Mutating a helical minibinder against a Streptomyces cupin

The starting design was a 94-residue minibinder that laid its first two helices against a cupin from Streptomyces. The target sequence may be just one domain of that protein.

Target: MSPLTPTPDHALWHRTPALSDCLTQPHIAAAFDRDALVRELEADGIEGVLHEPADRSRVVLGLHNPSMTESRVNLHALLPEHADCTWHFLSGSMRTSEAADGLHLHLAASDTVWLTTTT

Starting design: SDEEEEAMFDAFLDLQDYIMQNFGEEAEVSQEEQSRAGARLHEELARLRREGAGPEAMREAFRRFIREVGLERYREELERAFEEYLRELERIAQ

Backbone model:
Amino acid sequence: MSPLTPTPDHALWHRTPALSDCLTQPHIAAAFDRDALVRELEADGIEGVLHEPADRSRVVLGLHNPSMTESRVNLHALLPEHADCTWHFLSGSMRTSEAADGLHLHLAASDTVWLTTTT
Amino acid sequence: SDEEEEAMFDAFLDLQDYIMQNFGEEAEVSQEEQSRAGARLHEELARLRREGAGPEAMREAFRRFIREVGLERYREELERAFEEYLRELERIAQ
């Protein structure tokens, strides 16, 4: 299987210009170090990537809605191991709602958001 | 210390979440541009603190941020939130 042969759309949303400004913050940059782990995620038609630094102290989550319609994802269901963390926005729209089953993030058509945690 | 710097960054992220959640659609620039301006503000605030600048220099940096993103009409409410952030920084430094 080829190592990394991303589709153009997938590759493009991973490298948004807004995130590059946040990489000057050492606590964010650590999640992108060579020894950090990268997990690809998918839920409810939303594409995701989780960057975990080696010490797992502060993760960075990217989410992209490839659909032409608004989508919603339950962050607590997507990442139950981080359900007790507070999520902060690094880039994108701050559109959330609370429900009995967790915190829901709303993504407009083709939107990309980047988030980080506080523990 | 590294722990203090991390806690101060977390305090800034709380302020940024509040601003973007409550005023992000009211700003005169895109939410992506607001995020970039916020990252630059944090770097400036961290620099001012390390240089030993007083809280008035930090307030001035925040006023420039308010102007940059076009939220002047909400200045009083935003400044109240910023004062809460400054109090949290003092707590962390103890």

On the binder's first helix, Glu6 and Asp10 formed salt bridges with the target's Arg58, Phe9 lay against Gln25, His27, Ile28 and Arg58, and Leu13, Gln16 and Asp17 followed the target strand carrying His88 and Phe89. On the second helix, Gln31 and Ser35 met the target's Ser91 to Met94 stretch, while Arg36, His42 and Glu43 reached Ala18, Gln25 and Thr24, respectively. All structures and mutation effects here came from computer predictions, with nothing measured. Each mutant was built on the best design so far, which I call the working design.

Relative to the starting design, E6P/L13I was predicted to bind far worse. Glu6 had paired with the target's Arg58 and Leu13 had rested on its His88, but the mutant found no reliable placement. Proline removes the charge and disrupts helical hydrogen bonding, and beta-branched isoleucine suits a helix less than leucine, so either could have contributed.

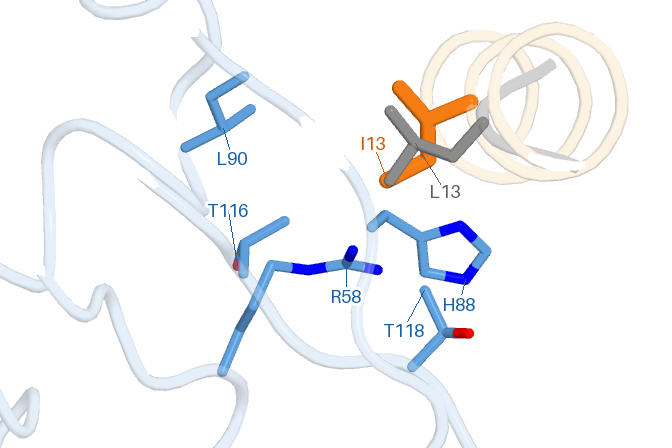
L13I near the target's Arg58, His88 and Leu90, with the old side chain gray, the new one orange and target residues blue. Throughout, dashed lines are the polar contacts of just the one model drawn; the text goes by what most predictions agree on, which may be fewer bonds.

Q16Y came next, and it was modelled as a looser binder than the starting design. Gln16 had hydrogen-bonded to the backbone of the target's Phe89, whereas tyrosine only grazed Phe89 and Leu90. The ring apparently gave up a polar contact without gaining useful packing.

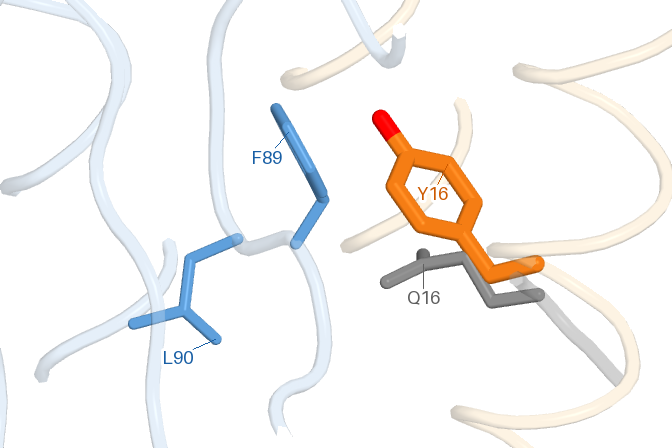
Q16Y beside the target's Phe89 and Leu90.

Basically, D17H pushed predicted binding upward. Asp17 had hydrogen-bonded to the target's His88 and the Phe89 backbone, while histidine instead packed against Phe89 and kept the contact with Met94. The binder's Asp14 took up a hydrogen bond to His88, Phe9 reached the target's Cys22 and Glu32 reached its Pro17, though Gln16 and Glu43 lost their hydrogen bonds. The gain may have come from this wider resettling. This mutant became the working design.

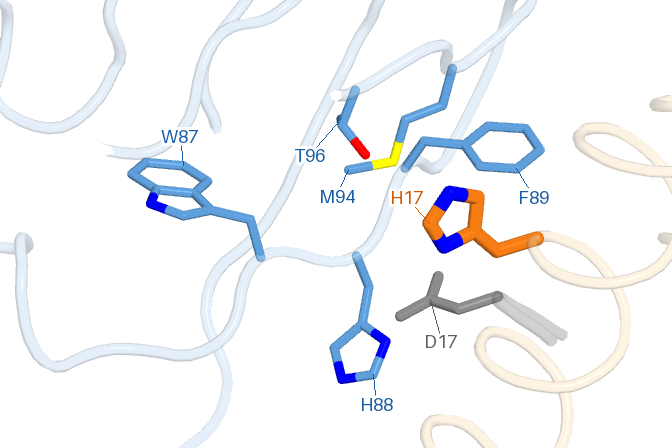
D17H with the target's Trp87, His88, Phe89 and Met94.

Compared with that design, L13M/Q16N/E32Q was expected to bind far worse, and its position on the target was uncertain. Leu13 had packed on the target's His88 and Leu90, and Glu32 had touched Pro17 and hydrogen-bonded to the Ala18 backbone. Gln16 no longer had a steady partner, which casts more suspicion on the other two mutations, although none was tested alone.

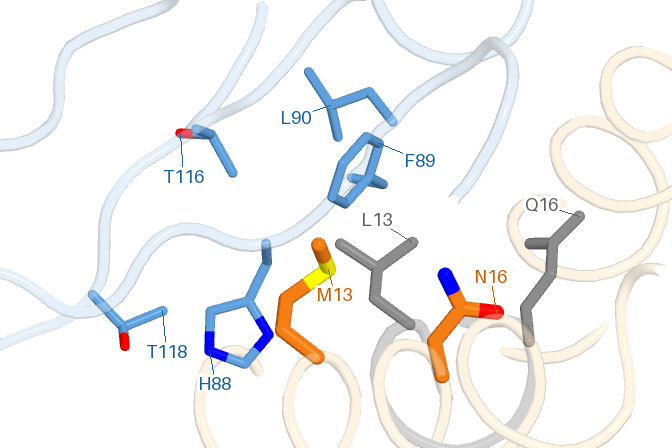
L13M and Q16N near the target's His88, Phe89 and Leu90.

With F9Q/L13R/S35A, the prediction was a much looser binder with no dependable pose. Ser35 had made little contact, but Phe9 and Leu13 had covered a patch including the target's Cys22, Ile28, His88 and Leu90. Making both polar probably spoiled that packing, and Arg13 would also have brought positive charge near the target's Arg58.

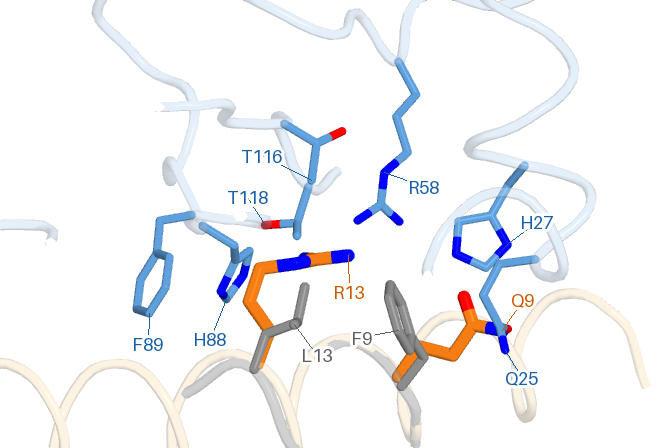
F9Q and L13R laid onto the earlier pose, near the target's Gln25, His27, Arg58 and His88.

F9L/D10L/R36H sent computed binding sharply downward, again without a trustworthy pose. Position 9 stayed hydrophobic but shrank, while the other mutations removed the charges behind two salt bridges, Asp10 to the target's Arg58 and Arg36 to its Asp21. Losing an ion pair on each helix was a plausible cause.

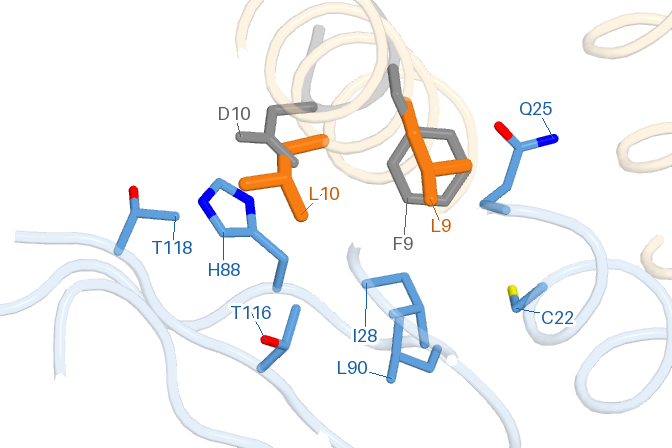
F9L and D10L among the target's Cys22, Gln25, Ile28, His88 and Leu90.

Relative to the working design, E43L alone was predicted to bind far worse. Glu43 had held no steady target contact in that design, yet the leucine mutant could not be placed with confidence. The contacts did not explain this result.

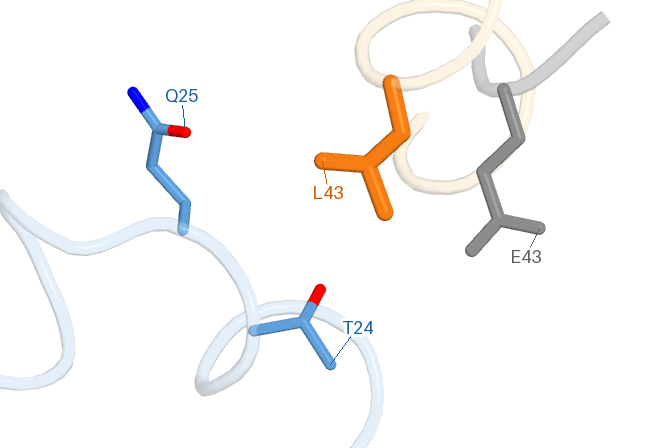
E43L beside the target's Thr24 and Gln25.

The next mutant, S35F/E43L, was modelled as a tighter binder than the working design. Where serine had only brushed the surface, Phe35 packed against the target's Ala18, Phe89, Leu90, Ser91, Gly92 and Met94. Leu43 just skimmed Thr24 and Gln25. The binder's Glu32 gained a hydrogen bond to Ser91, while Phe9 and His17 gave up some packing. Since E43L had failed alone, the rescue pointed to Phe35, probably because its ring filled a largely nonpolar space that serine had left empty. Both mutations were carried forward.

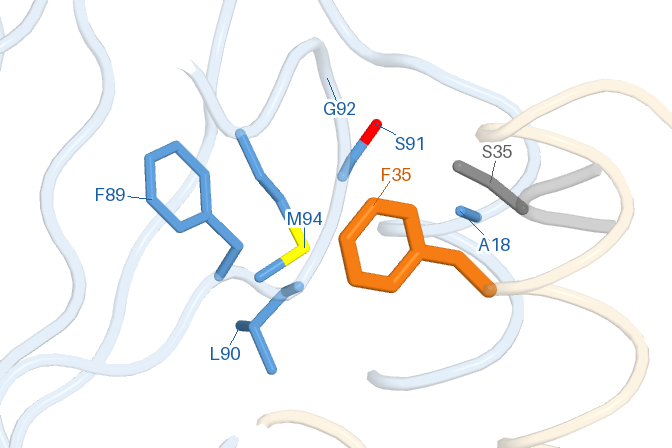
S35F with the target's Ala18, Phe89 to Gly92, and Met94.

D10E/L13M/F35L drove predicted binding steeply down and left no convincing pose. These look like conservative swaps, but they lengthened the acid paired with the target's Arg58, made the side chain on His88 more flexible and removed the ring lying on Phe89 and Leu90. This mutant could not separate those effects.

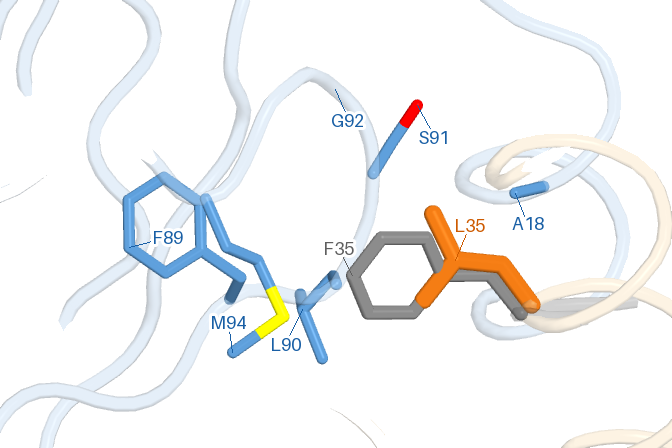
F35L laid onto the earlier pose, near the target's Ala18, Phe89, Leu90 and Met94.

Against the same working design, L13V/E32F/L43P was expected to bind far worse, with no reliable docking. Valine shortened the side chain resting on the target's His88, phenylalanine could not make Glu32's hydrogen bonds to Ser91 and the Ala18 backbone, and proline risked kinking the second helix.

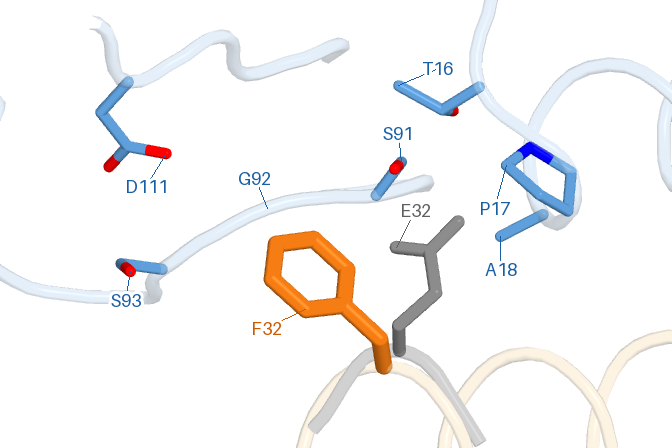
E32F laid onto the earlier pose, near the target's Pro17, Ala18 and Ser91.

F35L was then evaluated by itself, and came out as a much looser binder in the prediction. The broad contact of Phe35, spanning the target's Ala18 and Phe89 through Met94, gave way to an uncertain pose. Hydrophobicity alone was evidently not enough here, and the site seemed to need the size and flat face of the ring. This mutation could also have accounted for the failure of D10E/L13M/F35L.

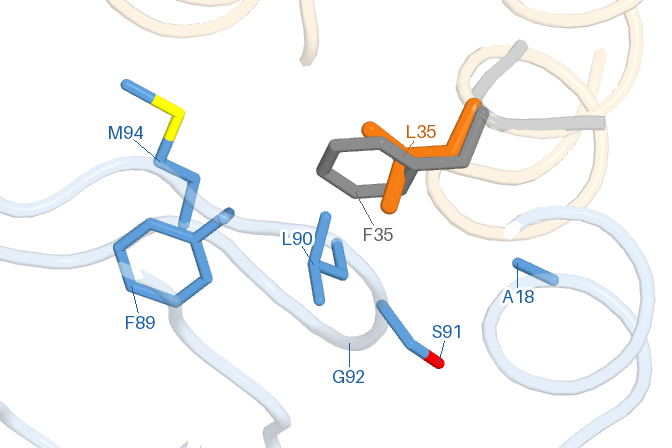
F35L with the target's Ala18, Phe89 to Gly92, and Met94.

Basically, Q21W/R36K/H42I pushed modelled binding a long way down. The binder's Gln21 had touched the target's Met94, Arg36 had packed on Pro17 and Ala18 while pairing with Asp21, and His42 had hydrogen-bonded to Gln25. The mutant adopted a different pose in which none of the new residues made steady contact. Lysine kept the charge but lacked arginine's flat, hydrogen-bonding head, which may have been part of the problem.

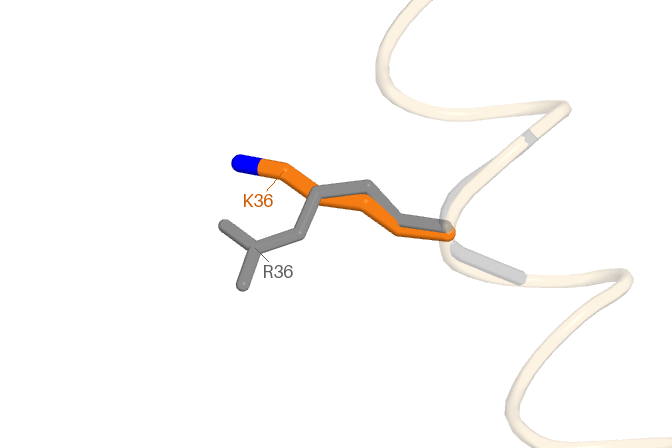
R36K with the old binder laid onto the new pose, where no target residue is close enough to be drawn.

Relative to the working design, F9L/H17D/H42Q was predicted to bind better. Leu9 kept the packing on the target's Gln25 and Ile28 and added Arg58. The restored Asp17 touched His88 as well as Met94, while Gln42 lost the hydrogen bond to Gln25. The binder's Glu5 and Glu6 made new contacts with His27, so the first helix may have seated better, though no single mutation could be credited. Evidently Leu9 could be accommodated, and the earlier advantage of His17 need not hold in a new background. This became the working design.

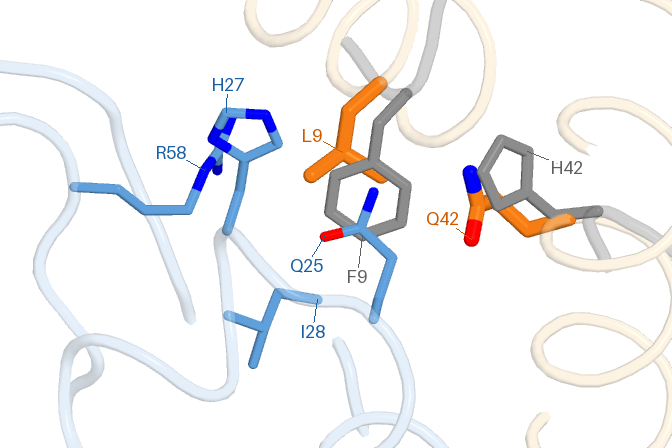
F9L and H42Q near the target's Gln25, His27, Ile28 and Arg58.

For L9E/A39G/L43F, the model gave a far looser binder that it could not place reliably. Glutamate put a charge where Leu9 had packed on the target's Ile28, glycine removed the methyl group resting on Asp21 and probably loosened the helix, and phenylalanine added bulk where Leu43 had come to lie on Thr24 and Gln25.

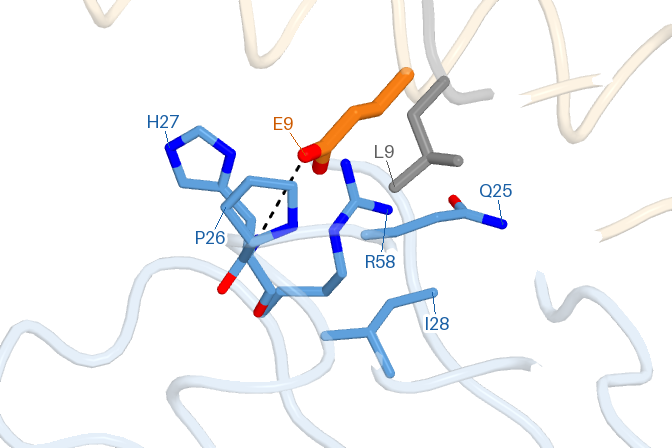
L9E with the target's Gln25, Pro26, His27, Ile28 and Arg58.

E6M/E32K/F35Y pushed predicted binding far downward. Met6 still touched the target's His27 but lost Glu6's hydrogen bond there and its salt bridge to Arg58. Lys32 only grazed Ala18, without Glu32's hydrogen bonds. Tyr35 stayed on Phe89, Leu90 and Ser91 and bonded to the Gly92 backbone, but left Met94. With the ring largely in place, the lost acids looked the likelier cause, though tyrosine was not cleared.

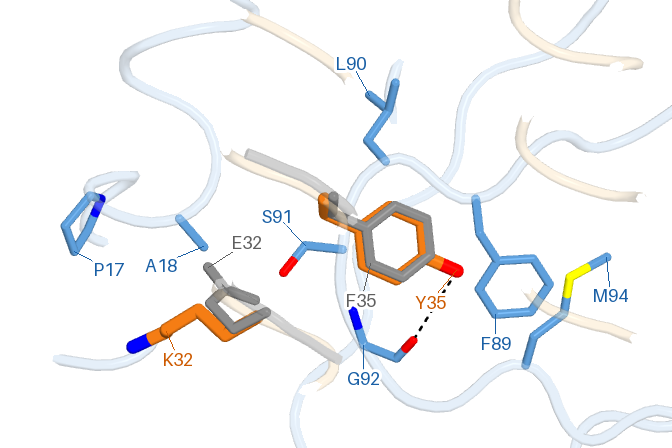
F35Y and E32K near the target's Pro17, Ala18, Phe89, Ser91 and Gly92.

Compared with the working design, E5H/D10H/D17T was expected to bind far worse and had no credible pose. It removed acids along the first helix that had met the target's His27, Arg58 and His88. Histidine had been acceptable at position 17, so an acid there was not always needed. The loss of Asp10's salt bridge was an easier explanation, though an unproven one.

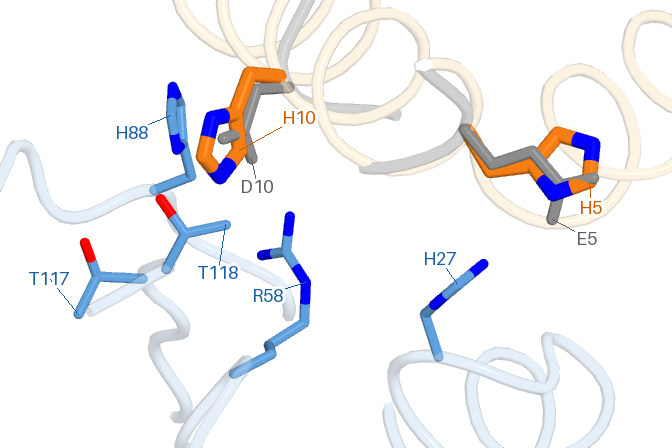
D10H and E5H laid onto the earlier pose, near the target's His27, Arg58 and His88.

E6R/D17R/L43M was likewise computed to be a much looser binder, with its placement unresolved. Arg6 replaced a partner of the target's Arg58 with a like charge, and Arg17 put a long cation where aspartate had lain on His88 and Met94. Repulsion was a reasonable suspect, while the effect of methionine beside Thr24 and Gln25 could not be separated out.

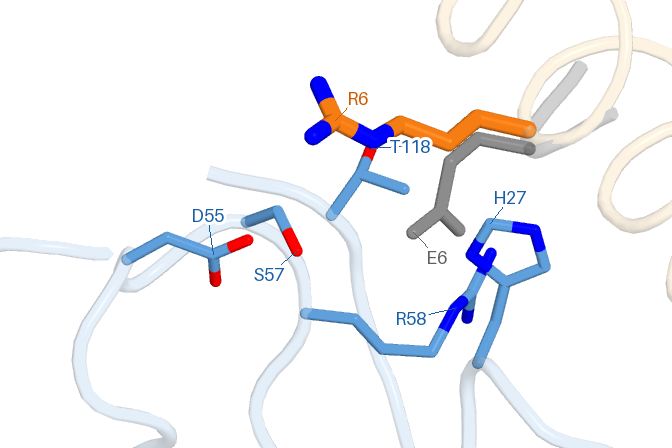
E6R laid onto the earlier pose, near the target's His27, Arg58 and Thr118.

L43E moved predicted binding essentially nowhere, and the working design kept its leucine. Packing on the target's Thr24 and Gln25 was exchanged for a hydrogen bond to Thr24, apparently an even trade. Leucine had been costly before Phe35 was present, so this position's preference seemed to depend on the rest of the interface.

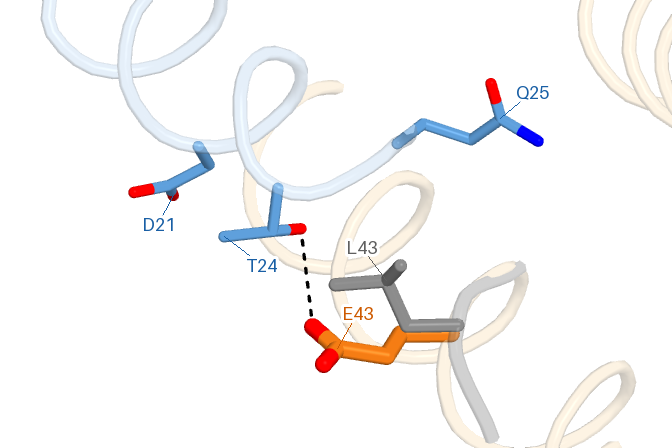
L43E beside the target's Asp21, Thr24 and Gln25.

Relative to the working design, D2N/E5I/Q31L was predicted to bind far worse, with no dependable pose. Asp2 and Glu5 had both touched the target's His27, Glu5 with a hydrogen bond, and Gln31 had bonded to the Ser93 backbone. Isoleucine and leucine cannot make those bonds, suggesting that polar contacts at the edges mattered too.

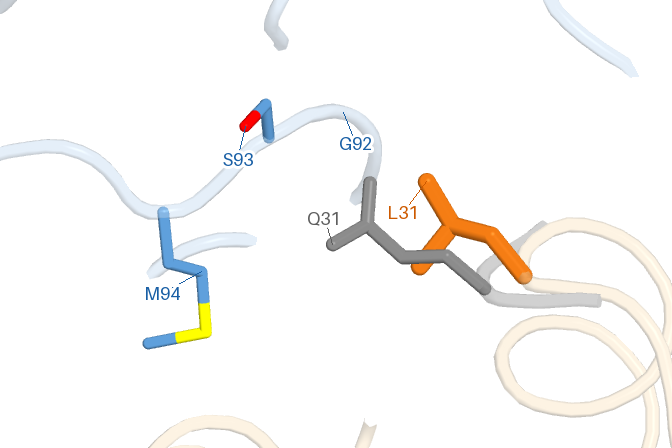
Q31L laid onto the earlier pose, beside the target's Gly92, Ser93 and Met94.

The best design overall was therefore the one reached with F9L/H17D/H42Q. It differed from the start by F9L/S35F/H42Q/E43L, position 17 having returned to aspartate. It was predicted to bind far better than the starting design, with a confidently modelled interface.

Final design: SDEEEEAMLDAFLDLQDYIMQNFGEEAEVSQEEQFRAGARLQLELARLRREGAGPEAMREAFRRFIREVGLERYREELERAFEEYLRELERIAQ

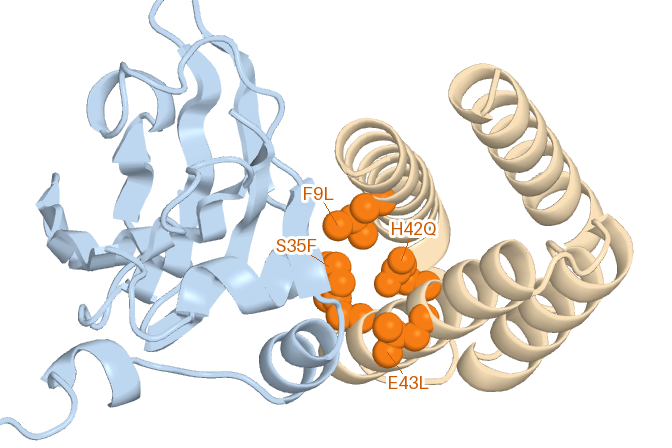
The final complex, with the target pale blue, the binder pale orange and side chains that differ from the start as orange spheres.

For this target, the predictions most clearly favored phenylalanine at binder position 35, lying across the target's Phe89, Leu90, Ser91 and Met94. They also favored hydrophobic packing from leucine or phenylalanine at position 9 against Ile28, and from Leu13 against His88. Around that core, the best model had acids at binder positions 6 and 10 facing Arg58, Glu5 on His27, Asp14 on His88, Gln31 on the Ser93 backbone, Glu32 bonding to Ala18 and Ser91, and Arg36 paired with Asp21. Support for most of these came from contacts and combined mutations, so it was less direct. Binder position 17 took aspartate or histidine depending on context, and position 43 took leucine or glutamate in the final background. The predictions argued against shrinking Phe35 and against tyrosine at position 16, and more tentatively against polar residues at 9 and 13, losing or reversing the charges facing Arg58, and proline or glycine within the contacting helices.